A minibinder against immunity-related GTPase family M protein 1-like

The binder covers a mostly helical surface of immunity-related GTPase family M protein 1-like, from Carnivora, where aromatic and aliphatic side chains lie beside a charged, largely basic edge. All structures and binding effects described here are computed, not measured.

Target sequence: MEKTLGGRKLLEMVSVIRGTLKTASSAPVSIAVTGDSGNGMSSFINALRGIGHEENDSAPTGVVRTTQIPTHYFYPHFPNVVLWDLPGTGAATQSLENYLEEMQFSQYDLFIIIASEQFSMTFVKLAKTIQGLGKRFYIVWTKLDRDLSTSALLEERLLKNIRDNIRETLQKEGVCEPNIFLVSSFDPLLHGFPELRVTLHRDISDIRYHDPLENLSHTYEKAINDEVTTCREKISSKSFDTLGIQNADDLEESLTAYHLLFGVDDESLQQMAQSMGKPTEEYRAIMKSWDLYTVLRGDWPLSFMNCNTVSCLYSILSYIPLLGDFIFNSLRKWKHRRLLEIVSKDTKAILKKILTDSII

Starting binder sequence: GKKKIYIIYIIFSVLSFILYILEGDDDDDDDSKESFEELLKDIFKHMPKFAKKYLGPNSKIVKLFKKAAKNPSIKTLIKAIKELKKLI

Computed backbone of the complex, before any changes:
Amino acid sequence: MEKTLGGRKLLEMVSVIRGTLKTASSAPVSIAVTGDSGNGMSSFINALRGIGHEENDSAPTGVVRTTQIPTHYFYPHFPNVVLWDLPGTGAATQSLENYLEEMQFSQYDLFIIIASEQFSMTFVKLAKTIQGLGKRFYIVWTKLDRDLSTSALLEERLLKNIRDNIRETLQKEGVCEPNIFLVSSFDPLLHGFPELRVTLHRDISDIRYHDPLENLSHTYEKAINDEVTTCREKISSKSFDTLGIQNADDLEESLTAYHLLFGVDDESLQQMAQSMGKPTEEYRAIMKSWDLYTVLRGDWPLSFMNCNTVSCLYSILSYIPLLGDFIFNSLRKWKHRRLLEIVSKDTKAILKKILTDSII
Amino acid sequence: GKKKIYIIYIIFSVLSFILYILEGDDDDDDDSKESFEELLKDIFKHMPKFAKKYLGPNSKIVKLFKKAAKNPSIKTLIKAIKELKKLI
């Protein structure tokens, strides 16, 4: 563990993160499109894919129920992303509970619930089931072109009425803050469609990187915590020379030594920032332990221990050498544990920033 | 001589200084609390020896420091300070 944090550890960390994320960039993502029959699910899929309704490879369309089993379609804007056109919920003999079990919702990563004309309790139960699985979903209200052409209301008020009805219906049942998009499948560049695409593309990226990032974050945080444990043992045994510290009362030397041990010294930050294509200052700015002045300004107890009023305490303790020795050693250990805590928190903050910056 | 009083006052001053640092620390996390408990454990580990040397083995202060060394906490620190104040 200590070997992974010294020397060129930040550069190696960037390399591991990039390799892991490159593998994850083509991870399969399955998007389920569901709703009641006749709500334009296949027309929506074609519009989302940028494919005309009459083109080759288009999803079948019509007023009649056309999808009998889950059918998949390639989403052309991302590698290995599949849209699943699920049968509608309105099968004559199928209860909603049977539908939910038969469709095996747990196998999909993200859901799009297609609604039009009326937002019924069927859609509420779909949303609640998906939320209970911990999965993200969108409510997509289709056929907006028809709503606009048949309503006497101004467009802005009509859109507000539709959105508020959906939100209130879901909120009544404990589903809050849903993503709601109002669209026409014939106008894929208008209304809520551009926002839907932006949100979908962001969510695809999140789904792909969530588990690998959590695993990497956990792995490196454990390594940092193991180093902290090792350092605390060496402080307790007064083995400061094994930490690279010759004068344990020189906090500036000690801070430099801890930066080297965790691999967040200025040279390591510069090399890592250069490899990331970022200015080094972005990483320096988040460090609360950049130099001793910054540490003392940010940590009142440690600053107080270094002030002139503490010099009087040291002078008084010199009259009782054995008591003074014990007190001085105890305070020195405490100062070092405090400094170590600050440096370890900075190391974790640098890790978090590297992980965030590695996602382009 | 009168060195007994000076020793009591010095110990009182050191413990009061440590309490002041603790009460001024507004960081609630477990690492900060653990670090302070380690400081108290270190301080109280050696206090019975000094109390015996200067105050006698059967003094109330020696007994208090032995108890504090077994269970170092802010409560035992405050109690030690209060008992020392009574002797000043």
């Amino acid at each position: 563990m200590e070997k992974t944090l010294g020397g060129r550890k930040l550069l190696e960390m960037v390399s591991v993160i990039r390799g892991t994320l490159k593998t994850a960039s083509s991870a399969p993502v399955s998007i389920a499109v569901t709703g009641d029959s006749g709500n334009g699910m296949s027309s929506f899929i074609n519009a989302l894919r940028g494919i005309g309704h009459e083109e080759n490879d288009s999803a079948p369309t019509g007023v009649v129920r056309t999808t009998q089993i889950p059918t998949h379609y390639f989403y052309p804007h991302f590698p290995n992303v599949v849209l699943w056109d699920l049968p509608g919920t309105g099968a004559a003999t199928q209860s909603l509970e049977n539908y939910l079990e038969e469709m095996q919702f747990s196998q999909y990563d993200l859901f799009i619930i297609i609604a039009s004309e009326q937002f019924s309790m069927t859609f509420v139960k779909l949303a609640k089931t998906i939320q209970g699985l911990g999965k993200r979903f969108y409510i997509v209200w289709t056929k907006l072109d028809r709503d606009l052409s048949t309503s006497a209301l101004l467009e802005e008020r009509l859109l507000k009425n539709i959105r508020d009805n959906i939100r209130e219906t879901l909120q009544k049942e404990g589903v809050c803050e849903p993503n709601i998009f109002l669209v026409s499948s014939f106008d894929p560049l208008l209304h809520g469609f551009p926002e839907l695409r932006v949100t979908l593309h962001r969510d695809i990226s999140d789904i792909r990187y969530h588990d690998p990032l959590e695993n990497l974050s956990h792995t490196y945080e454990k390594a940092i915590n193991d180093e902290v444990t090792t350092c605390r043992e060496k402080i307790s045994s007064k083995s400061f020379d094994t930490l690279g510290i010759q004068n344990a009362d020189d906090l500036e030397e000690s801070l430099t030594a801890y930066h080297l041990l965790f691999g967040v010294d200025d040279e390591s930050l510069q090399q890592m920032a250069q490899s990331m294509g970022k200015p080094t200052e972005e990483y320096r700015a988040i460090m609360k332990s950049w130099d001793l002045y910054t540490v003392l300004r940010g940590d009142w107890p440690l600053s107080f221990m270094n002030c002139n009023t503490v010099s009087c305490l040291y002078s008084i303790l010199s009259y009782i050498p054995l008591l003074g020795d014990f007190i001085f050693n105890s305070l020195r250990k405490w100062k070092h544990r405090r400094l170590l805590e600050i440096v370890s928190k900075d190391t974790k903050a640098i890790l978090k920033k590297i992980l965030t910056d590695s996602i382009i | 001589g009168k060195k007994k009083i000076y020793i009591i006052y010095i110990i009182f001053s050191v413990l009061s200084f440590i309490l002041y640092i603790l009460e001024g620390d507004d960081d609630d996390d477990d690492d900060s609390k653990e670090s302070f408990e380690e400081l108290l454990k270190d301080i109280f580990k050696h206090m019975p020896k000094f109390a015996k040397k200067y105050l006698g083995p059967n003094s109330k202060i020696v007994k208090l420091f032995k108890k504090a060394a077994k269970n170092p906490s802010i409560k035992t620190l405050i109690k030690a300070i209060k008992e020392l104040k009574k002797l000043i």

The 88-residue binder meets this surface with two helices and the acidic loop between them. Every substitution is in the binder, and residues numbered above 200 belong to the target. Each design is made from the running best, initially the starting binder, and compared with it.

Is Asp27 to Val, with Met47 to Ser, bad news for predicted binding?

Result: Yes, very bad news. Met47, in the second helix, rests against target Leu323, while loop residue Asp27 has no steady partner. The variant cannot be placed reliably on the target. Trading a long nonpolar side chain for a small polar one may be responsible, but the two substitutions cannot be separated.

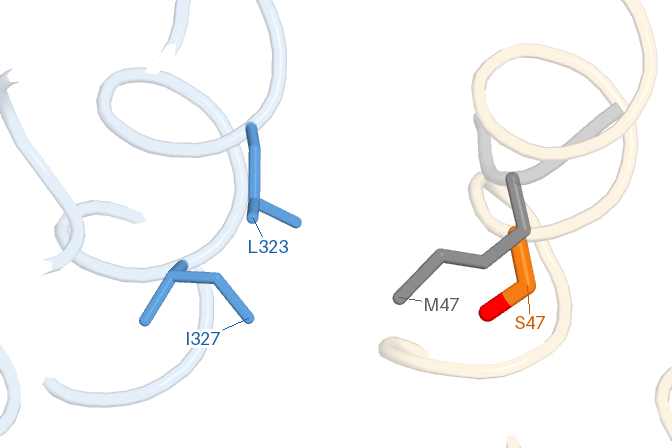
Met47 to Ser near target Leu323 and Ile327, with the old side chain gray, the new one orange and target residues blue. Throughout, dashed lines are the polar contacts of just the one model drawn; the text counts only contacts that most of the models share.

Is His46 to Phe, with Phe50 to Leu, a predicted upgrade?

Result: No, a downgrade. In the second helix, Phe46 keeps histidine's contact with target Phe326 and adds Leu322 and Leu323, while position 50 still touches Leu323. However, binder Phe17, Ile43 and Met47 lose their contacts with Val310, Ile327 and Leu323, respectively. The new packing may come at the expense of the old.

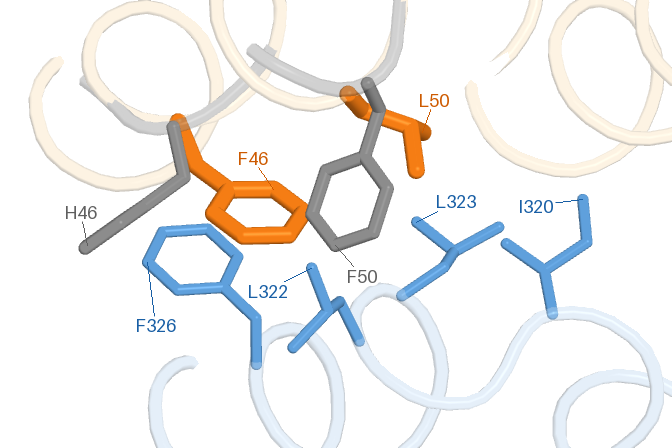
His46 to Phe and Phe50 to Leu near target Leu322, Leu323 and Phe326.

What do Ile10 to Lys and Leu39 to Arg do to the modelled interaction?

Result: They loosen it greatly, leaving no dependable placement. Ile10, in the first helix, normally meets target Ile316 and Ile320, and Leu39, in the second, meets Ser330, Leu331 and Trp334. Burying charges in these largely nonpolar patches is probably costly.

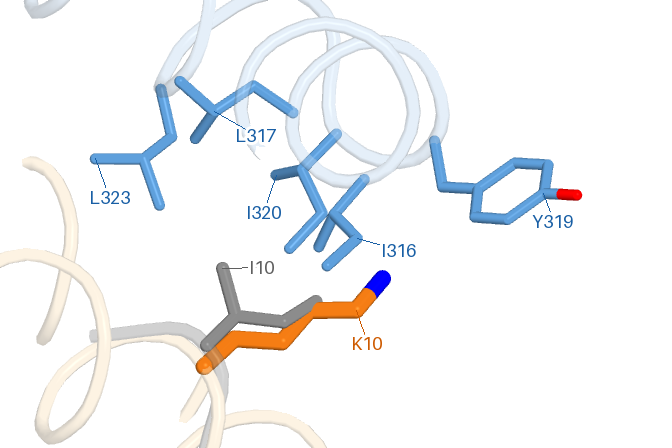
Ile10 to Lys, laid onto the earlier pose, near target Ile316 and Ile320.

In the computational model, do Asp42 to Glu and His46 to Ala tighten or loosen the complex?

Result: They tighten it, and this design becomes the running best. In the second helix, Glu42 keeps aspartate's salt bridge to target Lys333 and also reaches Phe326 and Ser330. Ala46 still touches Phe326. The longer acid may fit well beside a smaller neighbor, though neither substitution is tested alone.

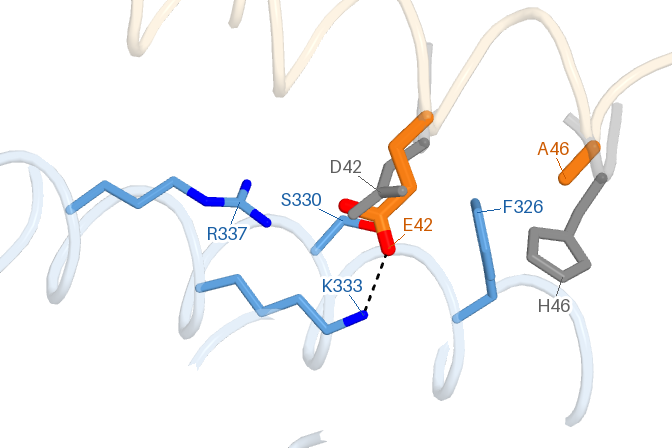
Asp42 to Glu and His46 to Ala near target Phe326, Ser330 and Lys333.

Is Ser35 to Tyr, with Lys53 to Leu, bad news for computed binding?

Result: Yes, very bad news. In the second helix, Ser35 only grazes target Trp334, Arg338 and Glu341, and Lys53 lies against Leu322. No trustworthy arrangement emerges for the variant. Tyrosine may be too bulky for serine's space, although the change at 53 could also matter.

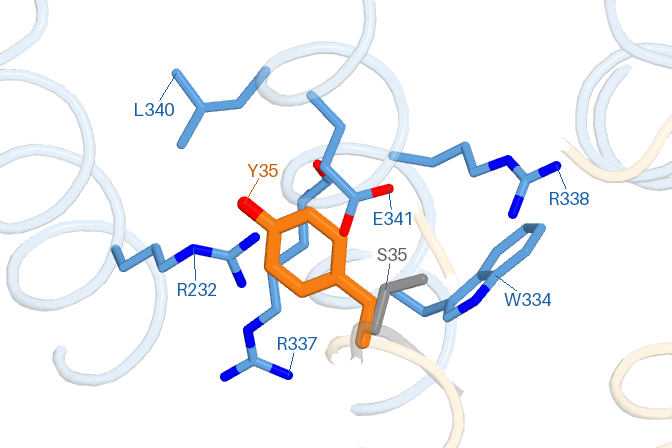
Ser35 to Tyr, laid onto the earlier pose, near target Trp334, Arg338 and Glu341.

Is Glu34 to Tyr, with Met47 to Val, an upgrade in the model?

Result: No, a large downgrade, with the binder's position left uncertain. Glu34, in the second helix, merely brushes target Arg232, whereas Met47 contacts Leu323. This second setback involving Met47 suggests that its reach matters, and branched valine also suits helices less well.

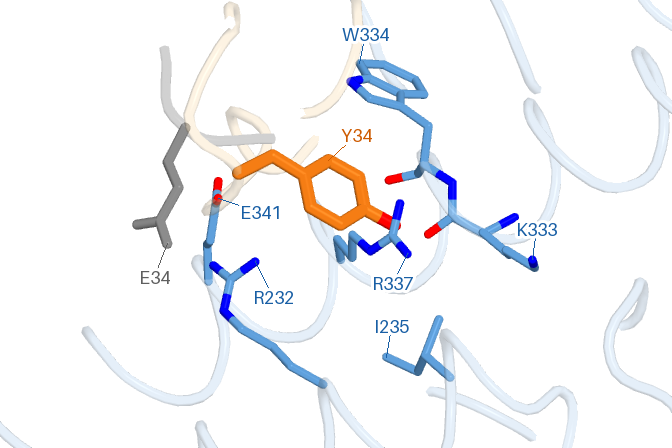
Glu34 to Tyr, laid onto the earlier pose, near target Arg232 and Arg337.

What do Tyr20 to Gln and Glu34 to Arg do to the predicted interaction?

Result: They tighten it, and both join the running best. In the first helix, Gln20 keeps tyrosine's contact with target Phe304 but gives up Trp300. Arg34 has no steady partner. Elsewhere, binder Tyr6 gains Tyr319 and Ile21 gains Trp334. These gains may help, since contacts at the substituted positions do not explain the improvement.

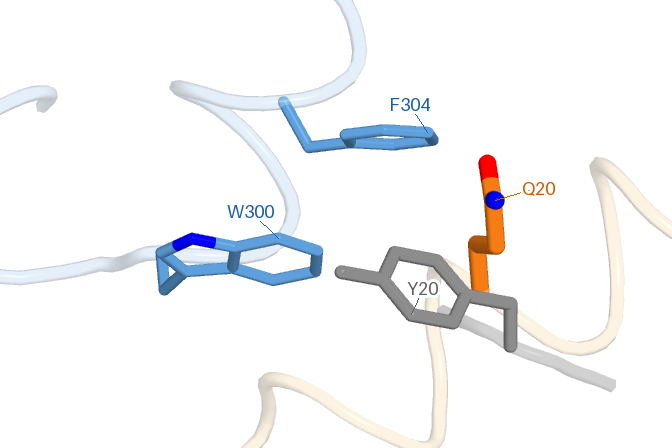
Tyr20 to Gln near target Trp300 and Phe304.

Do Ile10 to Phe and Ile43 to Val tighten or loosen the modelled complex?

Result: They loosen it greatly, and the binder has no convincing placement. Beforehand, Ile10 sits against target Ile316 and Ile320, and Ile43, in the second helix, against Ile327. Both replacements are nonpolar, so size and shape probably matter at one or both sites.

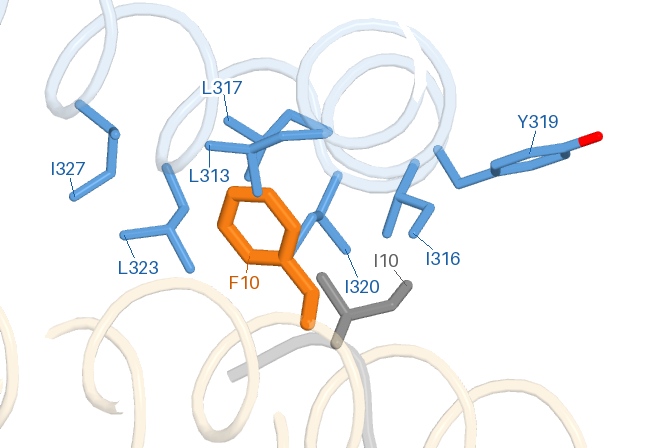
Ile10 to Phe, laid onto the earlier pose, near target Ile316, Leu317 and Ile320.

Is Phe17 to Met, with Ile43 to Tyr, bad news for expected binding?

Result: Yes, very bad news. Phe17, in the first helix, covers target Phe304, Met305 and Leu313, whereas methionine meets Phe304 and Val310. Position 43 moves from Ile327 to Phe326 and Ser330. The whole binder shifts: Ser35 and Phe36 gain contacts, but Gln20 loses Phe304 and Ile21 loses Met305 and Trp334. Poorer seating of the first helix may outweigh the gains.

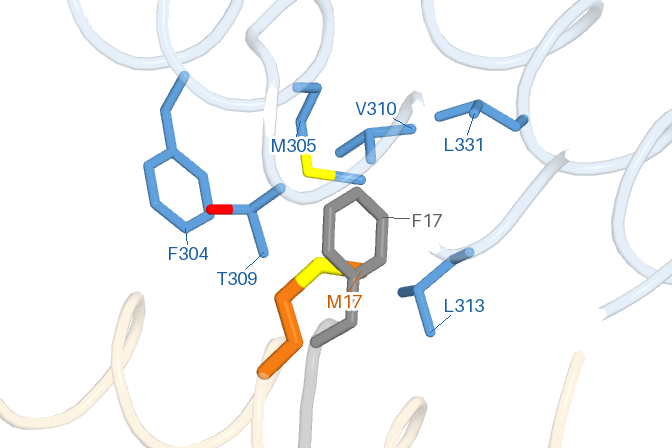
Phe17 to Met near target Phe304, Met305, Val310 and Leu313.

Is Glu42 to Lys, with Ile43 to Asn, a predicted upgrade?

Result: No, a large downgrade, with no reliable structure for the complex. Lysine puts a positive charge where Glu42 pairs with target Lys333 and hydrogen bonds to Ser330. Asparagine puts a polar group where Ile43 meets Ile327. Either mismatch could account for the loss.

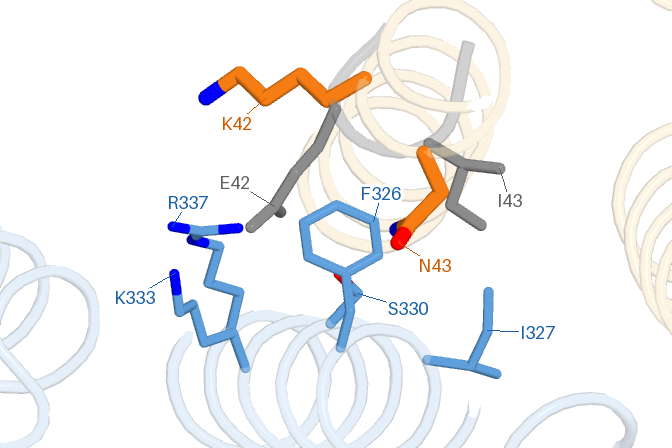
Glu42 to Lys and Ile43 to Asn, laid onto the earlier pose, near target Ile327, Ser330 and Lys333.

What do Ser35 to Thr and Phe36 to Asn do to the computed interaction?

Result: They tighten it, giving a new running best. Thr35 keeps serine's hydrogen bond to target Glu341, adds one to Arg232, and nestles against Trp334 and Arg337. Neighboring Asn36 hydrogen bonds to Trp334, which phenylalanine only skimmed. Compact polar groups seem to suit this edge, even though binder Tyr6 loses Tyr319 and Ile43 loses Ile327.

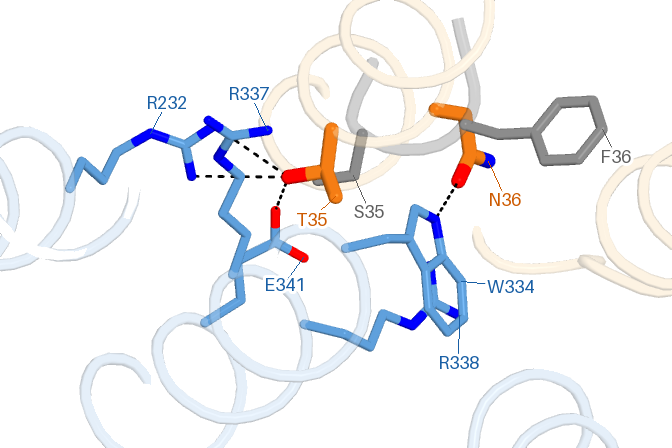
Ser35 to Thr and Phe36 to Asn near target Arg232, Trp334, Arg337 and Glu341.

In the model, do Leu22 to Glu and Asp25 to Ser tighten or loosen the complex?

Result: Neither; predicted binding is about the same, and the running best stays. Position 22, in the first helix, loses its faint touch on target Trp334. In the loop, Ser25 gives up the salt bridge to Arg338 and most contact with Pro301. Binder Asp29 takes over that bridge, which may compensate, while the first helix loses some packing and the second gains some.

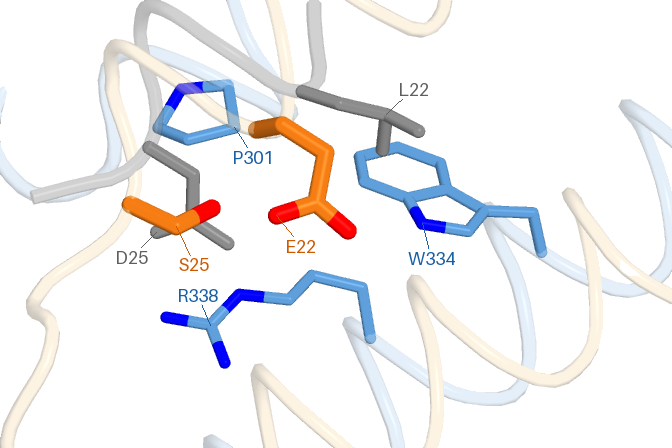
Leu22 to Glu and Asp25 to Ser near target Pro301, Trp334 and Arg338.

Is Ile21 to Leu, with Ala46 to Glu, bad news for predicted binding?

Result: No, neither good nor bad, and neither substitution is kept. In the first helix, Leu21 meets target Pro301, Phe304, Met305 and Trp334, just as isoleucine does. Glu46, like alanine, touches Phe326. The preserved contacts suggest that both positions have some latitude.

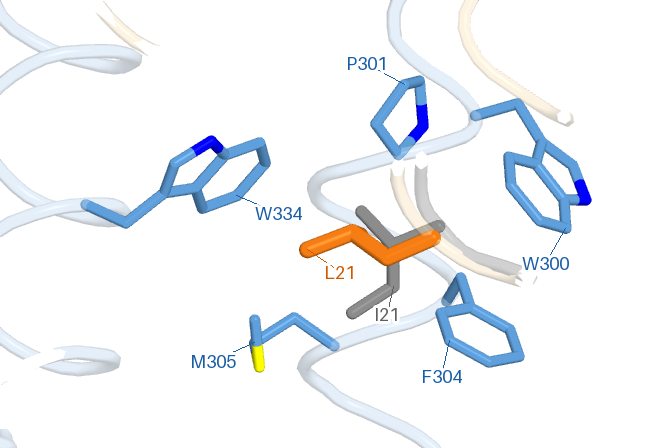
Ile21 to Leu near target Pro301, Phe304, Met305 and Trp334.

Is Ile21 to Ala, with Phe50 to His, an upgrade in the model?

Result: No, more of a sidegrade, so the running best stands. Ala21 retains target Phe304 and Met305 but loses Pro301 and Trp334. His50 retains Leu323 but loses Leu322 and Phe326, and binder Lys53 also leaves Leu322. New contacts from binder Phe17 to Thr309 and Leu22 to Trp334 may offset these losses.

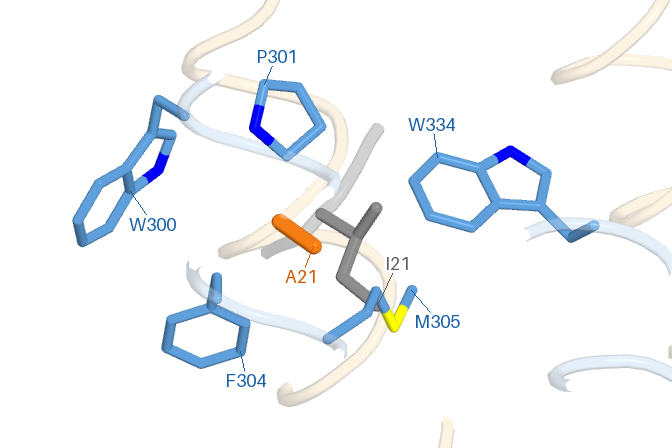
Ile21 to Ala near target Pro301, Phe304, Met305 and Trp334.

The overall best design carries Tyr20 to Gln, Glu34 to Arg, Ser35 to Thr, Phe36 to Asn, Asp42 to Glu and His46 to Ala. It is predicted to bind far better than the starting binder, with a confidently modelled interface.

Final binder sequence: GKKKIYIIYIIFSVLSFILQILEGDDDDDDDSKRTNEELLKEIFKAMPKFAKKYLGPNSKIVKLFKKAAKNPSIKTLIKAIKELKKLI

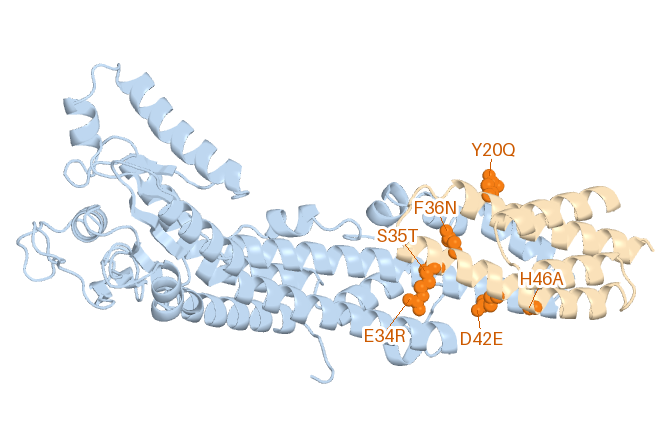
The final complex, with the target pale blue, the binder pale orange and side chains that differ from the start as orange spheres.

The predictions favor a nonpolar core: binder Ile7, Ile10, Val14, Phe17 and Ile21 along the first helix, Leu39 against target Leu331 and Trp334, and Met47 and Phe50 against Leu323. At the charged edge, they favor compact hydrogen-bonding residues at 35 and 36, glutamate at 42 facing Lys333, Glu38 facing Arg232 and Arg337, and an acidic loop beside Arg338 and Lys345. Alanine suffices at 46, and positions 21 and 50 tolerate some change.

Because substitutions come in pairs, the cautions for single positions are inferences. The predictions argue against charge or extra bulk at 10, positive charge at 39 or 42, a large ring at 35, and shortening Met47. They also favor keeping Phe17 and Ile43: every design replacing Ile43 fares far worse, although it has no steady target contact in the final complex.